Redesigning a minibinder against a bacterial Aha1-like protein

The target was a bacterial Activator of Hsp90 ATPase homologue 1/2-like C-terminal domain-containing protein: MNQNLIMKKNISIQTSISKVWNALIDPEVIKLYLFGTQAISDWKEGSSIIFTGVWNGKEYKDHGTILKLEKEKMFRYNYWSSFSGVANIPENYSILTFELKPEGNFTSLSLTQENFPNPAAYEHSDVGWNQALNILKENLEK

The starting design was a 92-residue minibinder: QDENIKKDQEEFEKFNKKIRKSLNKVLKELFAKKDTKKTKKELKKLLKKVEKEYKKYSKKNKETGTDDYTTDLYYLEDYLRIIQFLLERADK

Co-folded model of the target and the binder:
């Protein structure tokens, strides 16, 4: 069966494209909008990317591989969450794509996530990214 | 026994939808910089709802000696982390 669960989010941020790009790849900025999560990567196409932290004494660890890293244009990675409840195999990875475009004094940020393993993973991601993108926008517009 | 697990999964999906709607609403209120005290109060109510749901499924795993609800507990733990982070941000 074809599951066409695709999450799409679009925001316009009143800041430079370089600052939005930095927010996607700077672990200190990522920590602010991903709820304290630490991002660990060599930040090269083909490198692993790990999202980790500790909650109530328990480590959480999500990971994937950077598929595309085009400065100030596109950042794409595949992704498996330890919260997903599905096996850590390639078929169960979703794909996140960030795309940036200049819009005068604003920067357009588009986020797409696709290939969700189940509807619960989609709903969880939808909630999380709504909150994360709002925090990111607030932080960058200060 | 299988019927009970299916019923609990349906209840959790319904709970997930309610939590998603509530968090999206709180996000819109936080983004619009409306009444921060009201937003904080709504987050605290949501935290209590998620904590109650977490205790419910944690008890079921313990009572049955199984891990049938462990995935549900993982999602609830992540919700707890997100809500507490948002509470800290609402204080700023």
């Amino acid at each position: 069966m074809n599951q066409n669960l695709i999450m799409k989010k679009n925001i316009s941020i009143q800041t430079s494209i370089s600052k939005v790009w930095n927010a996607l790849i700077d672990p200190e900025v990522i920590k602010l909008y991903l709820f304290g999560t630490q991002a660990i990567s060599d930040w090269k196409e083909g490198s692993s990317i790990i999202f980790t932290g500790v909650w109530n004494g328990k480590e959480y660890k999500d990971h994937g591989t950077i598929l595309k890293l085009e400065k100030e244009k596109m950042f794409r990675y595949n992704y498996w969450s330890s919260f997903s409840g599905v096996a850590n195999i390639p078929e169960n990875y979703s794909i996140l794509t960030f795309e940036l475009k200049p819009e005068g004094n604003f920067t357009s940020l588009s986020l797409t996530q696709e290939n969700f393993p189940n509807p619960a993973a989609y709903e969880h991601s939808d909630v999380g990214w709504n909150q994360a993108l709002n925090i990111l926008k607030e932080n960058l517009e200060k | 026994q299988d019927e009970n697990i299916k019923k609990d999964q349906e209840e959790f999906e319904k709970f997930n939808k309610k939590i998603r709607k509530s968090l999206n609403k709180v996000l819109k209120e936080l983004f619009a910089k409306k009444d921060t005290k009201k937003t904080k109060k709504e987050l605290k109510k949501l935290l209590k709802k998620v904590e109650k749901e977490y205790k419910k499924y944690s008890k079921k795993n313990k009572e049955t000696g199984t891990d049938d609800y462990t995935t549900d507990l993982y999602y609830l733990e992540d919700y707890l982390r997100i809500i507490q982070f948002l509470l800290e941000r609402a204080d700023k």

The site on the target included Trp55, Lys58 and Tyr60 on strands, Phe35 and Phe83 in loops, and a helical stretch from Ala120 to Asn139. The binder met it with its first and third helices. Every structure and binding effect here was computed rather than measured.

Each variant was made from the running best and compared with it. Substituted residues are always the binder's, and the residues they touch are the target's.

The first variant combined D78K and R89N. Asp78 had hydrogen-bonded to His124 and rested against it, while Arg89 only grazed Ile135. The pair was computed to be neutral and was not kept. Lys78 still lay against His124 without the hydrogen bond, and Asn89 made no lasting contact. Elsewhere, the binder's Tyr74 gained a hydrogen bond to Ser81, which may have offset the loss.

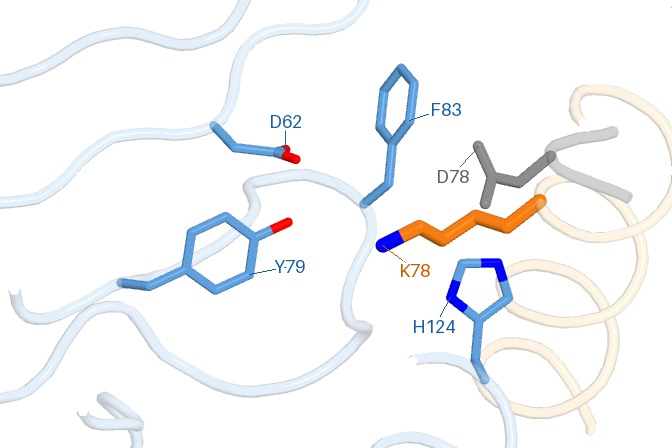
D78K near the target's Phe83 and His124, with the old side chain gray, the new one orange and target residues blue. The close-ups each come from a single predicted structure, whose polar contacts are dashed; only those that persist from model to model count as bonds in the text.

Next came E77D and F85P. Glu77 had touched Trp55 and formed a salt bridge with Lys58, and Phe85 had leaned on Phe35. By the score, little changed, and the starting design stayed. Asp77 kept only Trp55, and Pro85 lost steady contact. The binder also docked differently, so this said little about proline in the original pose.

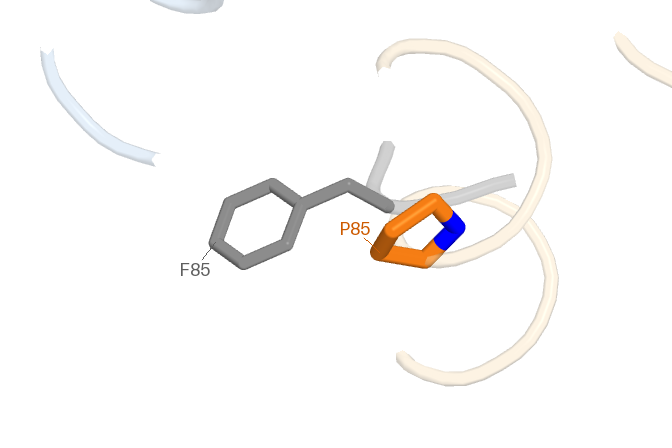
F85P, with the old binder laid onto the new pose and no target residue close enough to draw.

Y74N and E77F replaced a tyrosine lying against Phe83 and the glutamate beside Trp55 and Lys58. This variant was far superior by the score and became the running best. Asn74 still reached Phe83, while Phe77 packed against Trp55 and Lys58. An aromatic ring plausibly suited the tryptophan and the lysine's hydrocarbon stem better than a carboxylate, although the gain belonged to the pair.

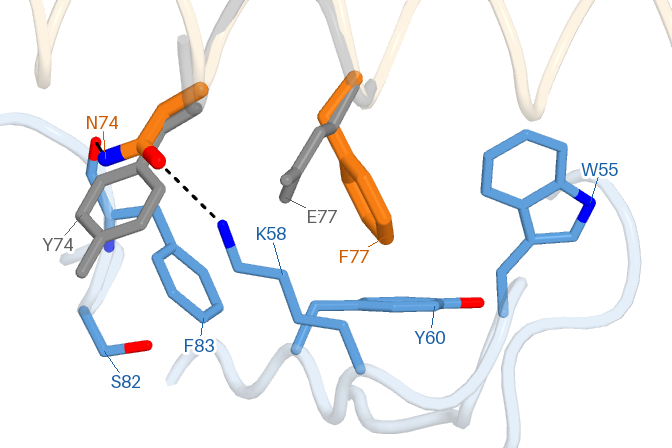
E77F and Y74N among the target's Trp55, Lys58, Tyr60 and Phe83.

L23V and F85V shortened two hydrophobic side chains. Leu23 had brushed Val127 and Gln131, and Phe85 had covered Phe35 and Gly36. The change was expected to hurt badly, and no reliable binding pose emerged. Valine has less reach and favors helices less than either original residue, so both packing and helix stability may have suffered.

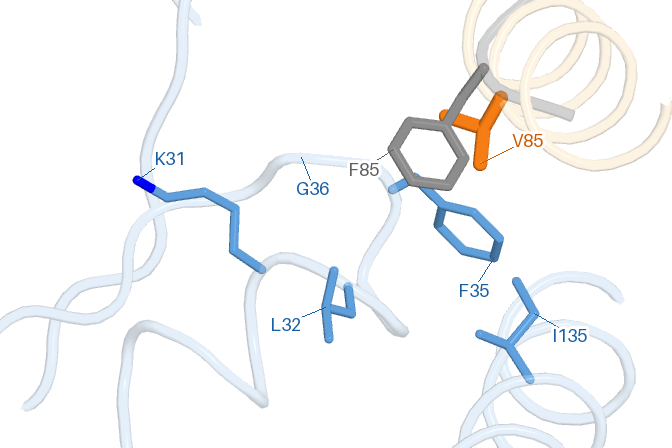
F85V near the target's Leu32, Phe35 and Gly36, with the variant laid onto the earlier design's pose.

N24M and D78Y changed two polar residues. Asn24 had hydrogen-bonded to Asn130 and Gln131, and Asp78 to His124. Together they were computed to be strongly unfavorable, leaving the binder's placement uncertain. Methionine could not reproduce the asparagine's bonds, and tyrosine may have been too bulky beside the histidine.

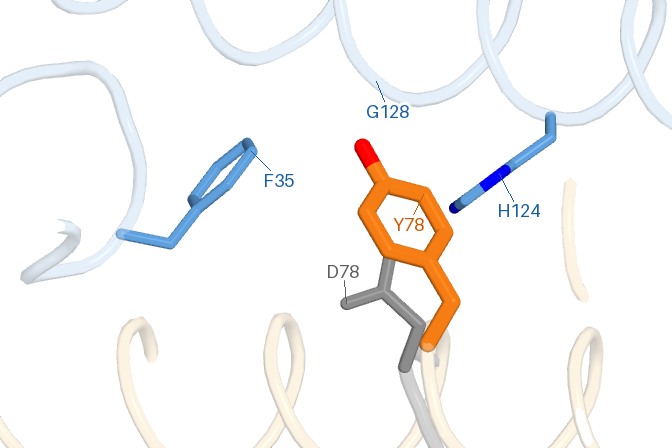
D78Y beside the target's Phe35, His124 and Gly128.

Another variant paired R81L with F85Y. Arg81 had hydrogen-bonded to Tyr60 and the backbone of Phe35 while lying against Trp55 and Tyr60, and Phe85 had touched Phe35 and Gly36. The result was far inferior by the score, with no dependable pose. Leucine lacks arginine's length and hydrogen-bond donors, which was a likely cost, though tyrosine's added hydroxyl could also have contributed.

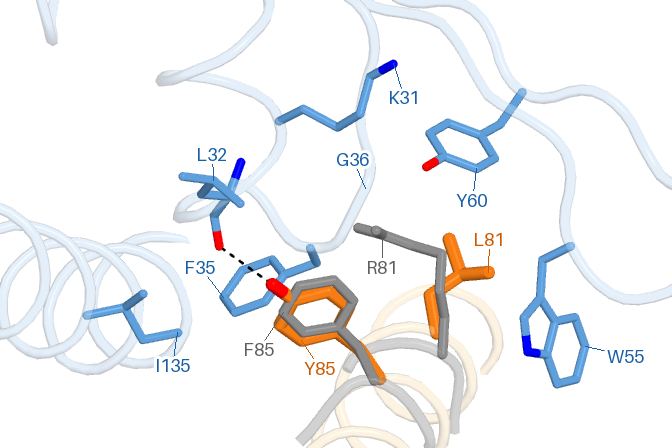
R81L and F85Y among the target's Phe35, Gly36, Trp55 and Tyr60.

N24E and R89P followed. Asn24 had bonded to Asn130 and Gln131, and in the running best Arg89 rested on Ile135 and formed a salt bridge with Glu138. These substitutions were expected to hurt severely, and the complex could not be modelled with confidence. Proline removed the positive charge and may have disturbed the helix, while glutamate lacked asparagine's ability to donate hydrogen bonds.

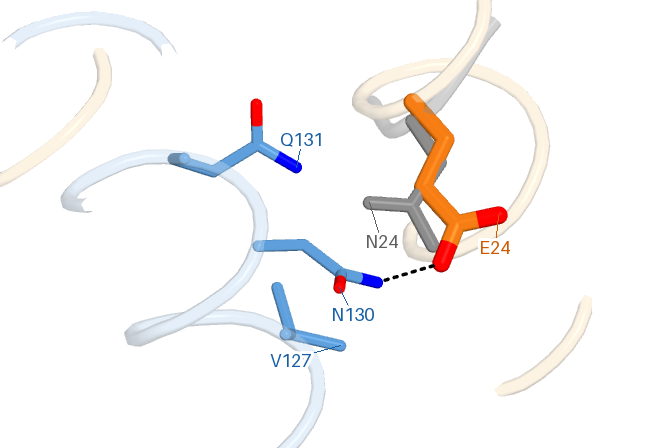
N24E next to the target's Val127, Asn130 and Gln131.

R20K and R81E altered two arginines, the first touching Val127 and the second bridging Phe35, Trp55 and Tyr60. The computed effect was unfavorable. The binder shifted pose, with Lys20 skimming Asn130 and Gln131, and Glu81 contacting Trp55 and Asn56 and bonding to the latter's backbone. A carboxylate cannot donate to a backbone carbonyl as arginine can, which may explain the move away from Phe35.

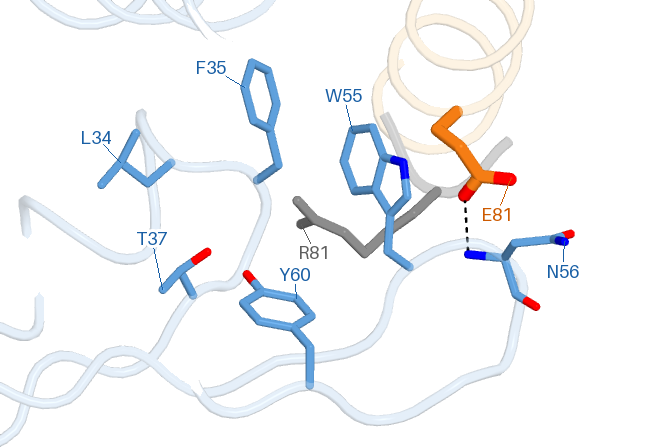
R81E near the target's Phe35, Trp55, Asn56 and Tyr60.

D67N changed a loop residue with no stable target contact, and I82M changed one that touched Phe35. The pair was expected to help and was carried forward. Asn67 remained out of contact, but Met82 reached Gln131 as well as Phe35. The binder's Phe85 also gained Leu32, and its Lys33 formed a salt bridge with Glu138. Flexible, unbranched methionine probably fitted this space better, although its effect was not isolated.

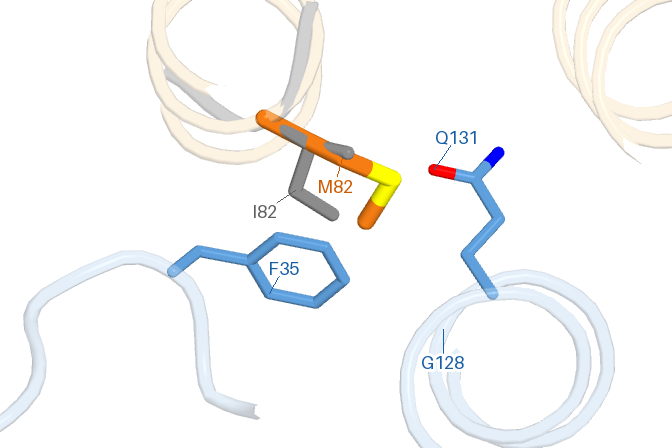
I82M with the target's Phe35, Gly128 and Gln131.

Y75F and F77V came next. Tyr75 had sat against Ala120 and His124, and Phe77 now spanned Trp55, Lys58 and Phe83. The score placed this variant far below the running best, and no convincing pose was found. Valine was probably too small to cover the same aromatic patch, but losing the tyrosine hydroxyl may have mattered too.

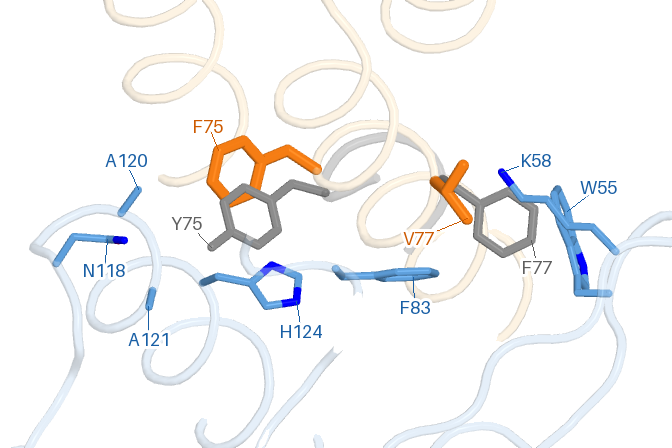
Y75F and F77V near the target's Trp55, Lys58, Phe83 and His124, with the variant laid onto the earlier design's pose.

L23W and L86A changed two leucines at the margin, one grazing Val127 and Gln131 and the other Ile135. They were expected to make little difference and were set aside. Trp23 settled against Val127, and Ala86 just reached Gln131. The first helix gained contacts with Pro119, Glu123 and Asp126, while the third lost contacts with Thr37, Gln131 and Leu32, so the two sides may have cancelled out.

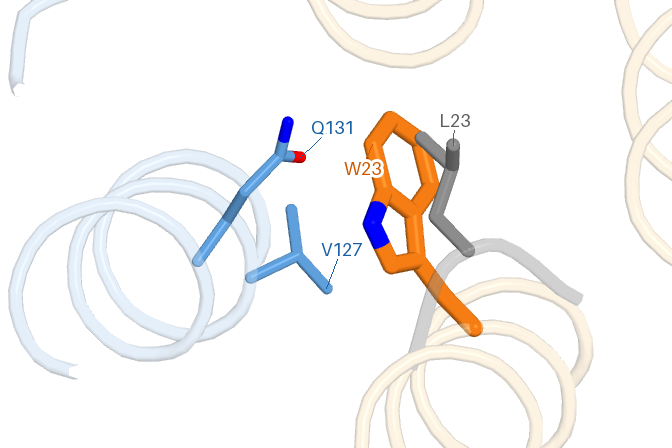
L23W beside the target's Val127 and Gln131.

N74D and F85H replaced the asparagine against Phe83 and the phenylalanine against Leu32, Phe35 and Gly36. The combination was computed to be highly unfavorable and gave no trustworthy pose. Both substitutions made their positions more polar, and the largely hydrophobic surfaces opposite probably offered little in return for shedding water.

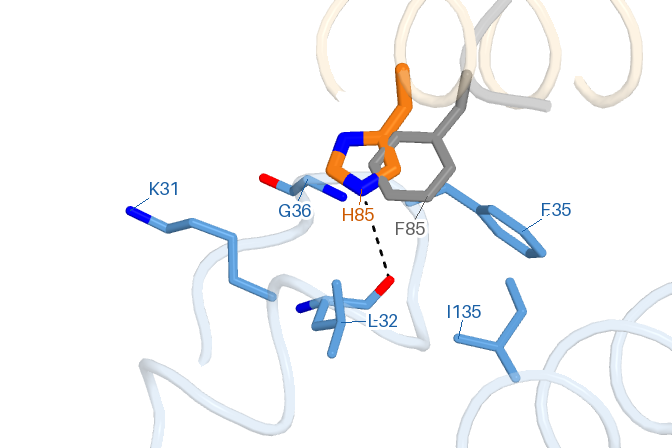
F85H near the target's Leu32, Phe35, Gly36 and Ile135.

Q84M and R89V were tried together. Gln84 had touched Trp55, and Arg89 had contacted Ile135 and paired with Glu138, despite the like charge of Lys142 nearby. This variant proved much inferior by the score, without a well-defined pose. Losing the salt bridge was a plausible cause, since the earlier, tolerated R89N came in a design that lacked it. Methionine's share remained unknown.

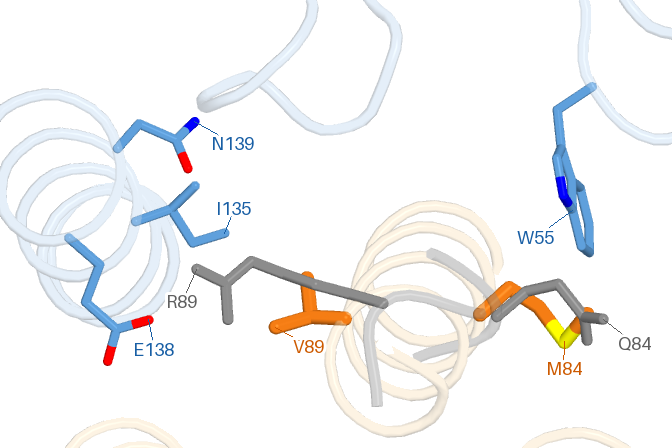
R89V and Q84M near the target's Trp55, Ile135 and Glu138, with the variant laid onto the earlier design's pose.

With R81T and L86D, the residues replaced were an arginine that now bonded to Thr37 as well as Tyr60 and the Phe35 backbone, and a leucine skimming Ile135. A large unfavorable effect was computed, and the docking became unreliable. Threonine was probably too short to maintain the arginine's network, and aspartate put a charge near a hydrophobic side chain.

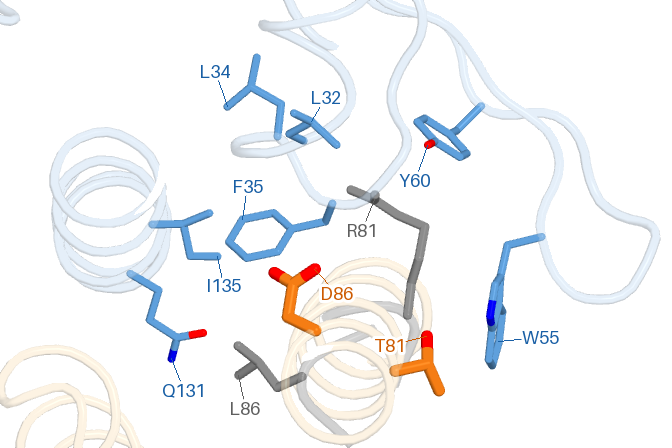
R81T and L86D near the target's Phe35, Trp55, Tyr60 and Ile135, with the variant laid onto the earlier design's pose.

L30Y and T36K lay in the first and second helices, where neither original residue consistently touched the target. The variant was superior by the score and became the running best. Neither new side chain made steady contact either. However, the binder's Met82 gained Val127 and Gly128 and its Arg81 packed against Phe35, while its Lys33 lost Glu138 and its Phe85 lost Gly36. The benefit was presumably indirect, perhaps a small adjustment of the helices.

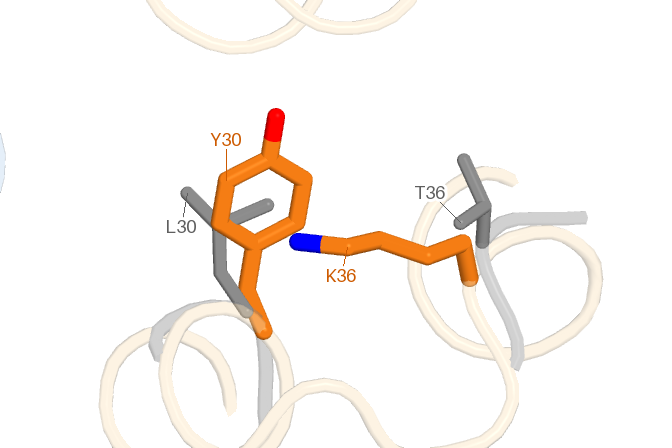
T36K and L30Y, with no target residue close enough to draw.

N74F was then combined with F85Y. Asn74 had been hydrogen-bonding to Lys58 and touching Phe83, and Phe85 had nestled among Leu32, Phe35 and Ile135. The pair was expected to hurt considerably. Phe74 kept Phe83 but lost the hydrogen bond. Tyr85 bonded to the backbone of Lys31 and Leu32 and packed against Phe35 and Gly36, giving up Ile135. The binder's Asn24 and Met82 both lost Val127, suggesting that the new bonds came at the expense of the fit along the target's helix.

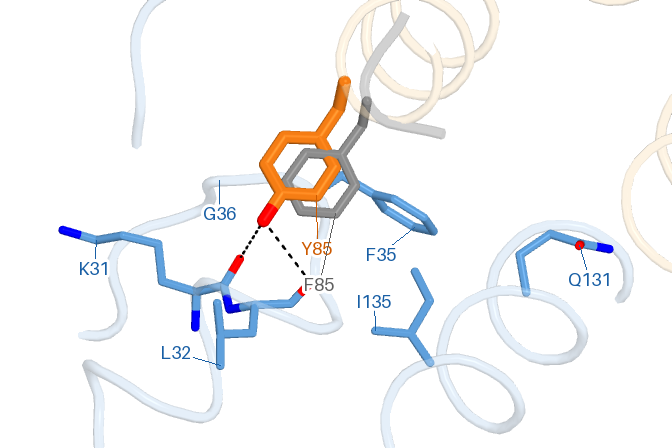
F85Y among the target's Lys31, Leu32, Phe35, Gly36 and Ile135.

Q9R and D78M changed a glutamine with no regular target contact and the aspartate that touched Phe83 and bonded to His124. By the score the variant was far inferior, and its pose was unresolved. Methionine, like tyrosine before it, may have suited this spot less than a charged side chain, as aspartate and lysine had both been accommodated. Arg9 could also have contributed.

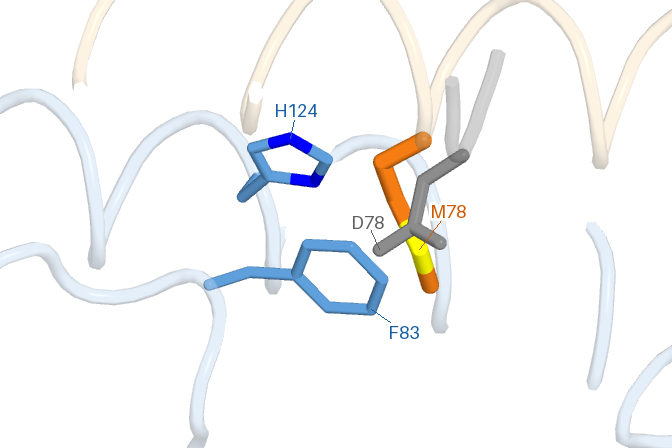
D78M next to the target's Phe83 and His124.

T71A and Q84N trimmed a threonine that brushed Phe83, Ser84 and Gly85, and the glutamine against Trp55. The computed effect was roughly neutral, so the running best stood. Both smaller residues kept the same contacts, suggesting that neither position needed the extra bulk.

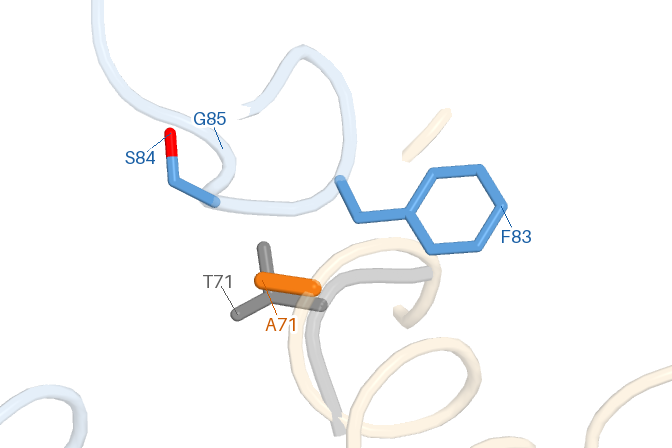
T71A near the target's Phe83, Ser84 and Gly85.

Q9R and T71A were also paired, replacing the noncontacting glutamine and the threonine at the edge of the Phe83 loop. This was computed to be unfavorable. Arg9 made no steady contact, and Ala71 grazed only Phe83. Despite some new contacts elsewhere, the binder's Asn74 lost its bond to Lys58, and its Asp78 and Arg81 lost packing against His124 and Phe35. Since T71A had been tolerated with Q84N, Arg9 was the likelier cause, though its contacts did not explain why.

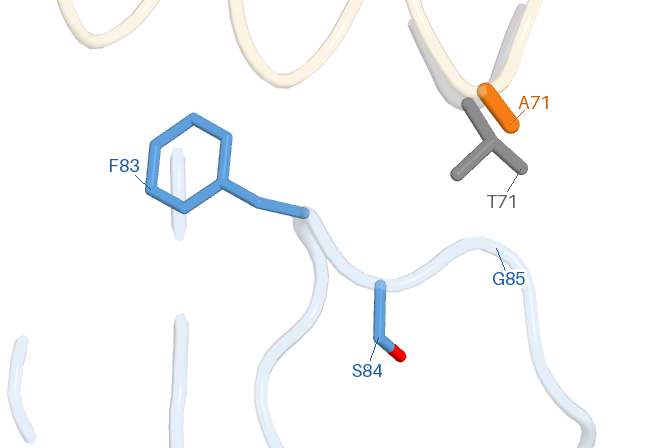
T71A alongside the target's Phe83, Ser84 and Gly85.

The best design overall carried L30Y, T36K, D67N, Y74N, E77F and I82M. It was far superior to the start by the score, with a confidently predicted interface: QDENIKKDQEEFEKFNKKIRKSLNKVLKEYFAKKDKKKTKKELKKLLKKVEKEYKKYSKKNKETGTNDYTTDLNYLFDYLRMIQFLLERADK

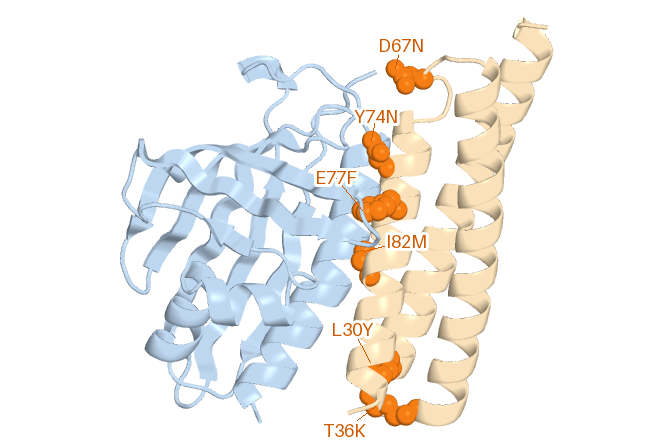
The final complex, with the target pale blue, the binder pale orange and side chains that differ from the start as orange spheres.

For this target, the predictions favored an interface carried by the binder's third helix, with an aromatic ring at 77 against Trp55, Lys58 and Phe83, and a small neutral polar residue at 74 bonding to Lys58. They favored arginine at 81 to link Tyr60, Thr37 and the Phe35 backbone, a flexible hydrophobic residue at 82 between Phe35 and the target's helix, and phenylalanine at 85 against Leu32, Phe35 and Ile135. The binder's Tyr75 and Asp78 met His124, its Arg89 paired with Glu138, and on the first helix its Asn24 bonded to Asn130. The binder's positions 71 and 84 tolerated smaller side chains.

The predictions disfavored variants that replaced the binder's Arg81 or Asn24, or put valine at 77 or a large uncharged residue at 78. Once Phe77 was in place, they also disfavored every tested change to the binder's Asn74, Phe85 or Arg89. Because all substitutions came in pairs, these preferences remained inferences, firmest where several variants agreed, as at 81 and 85.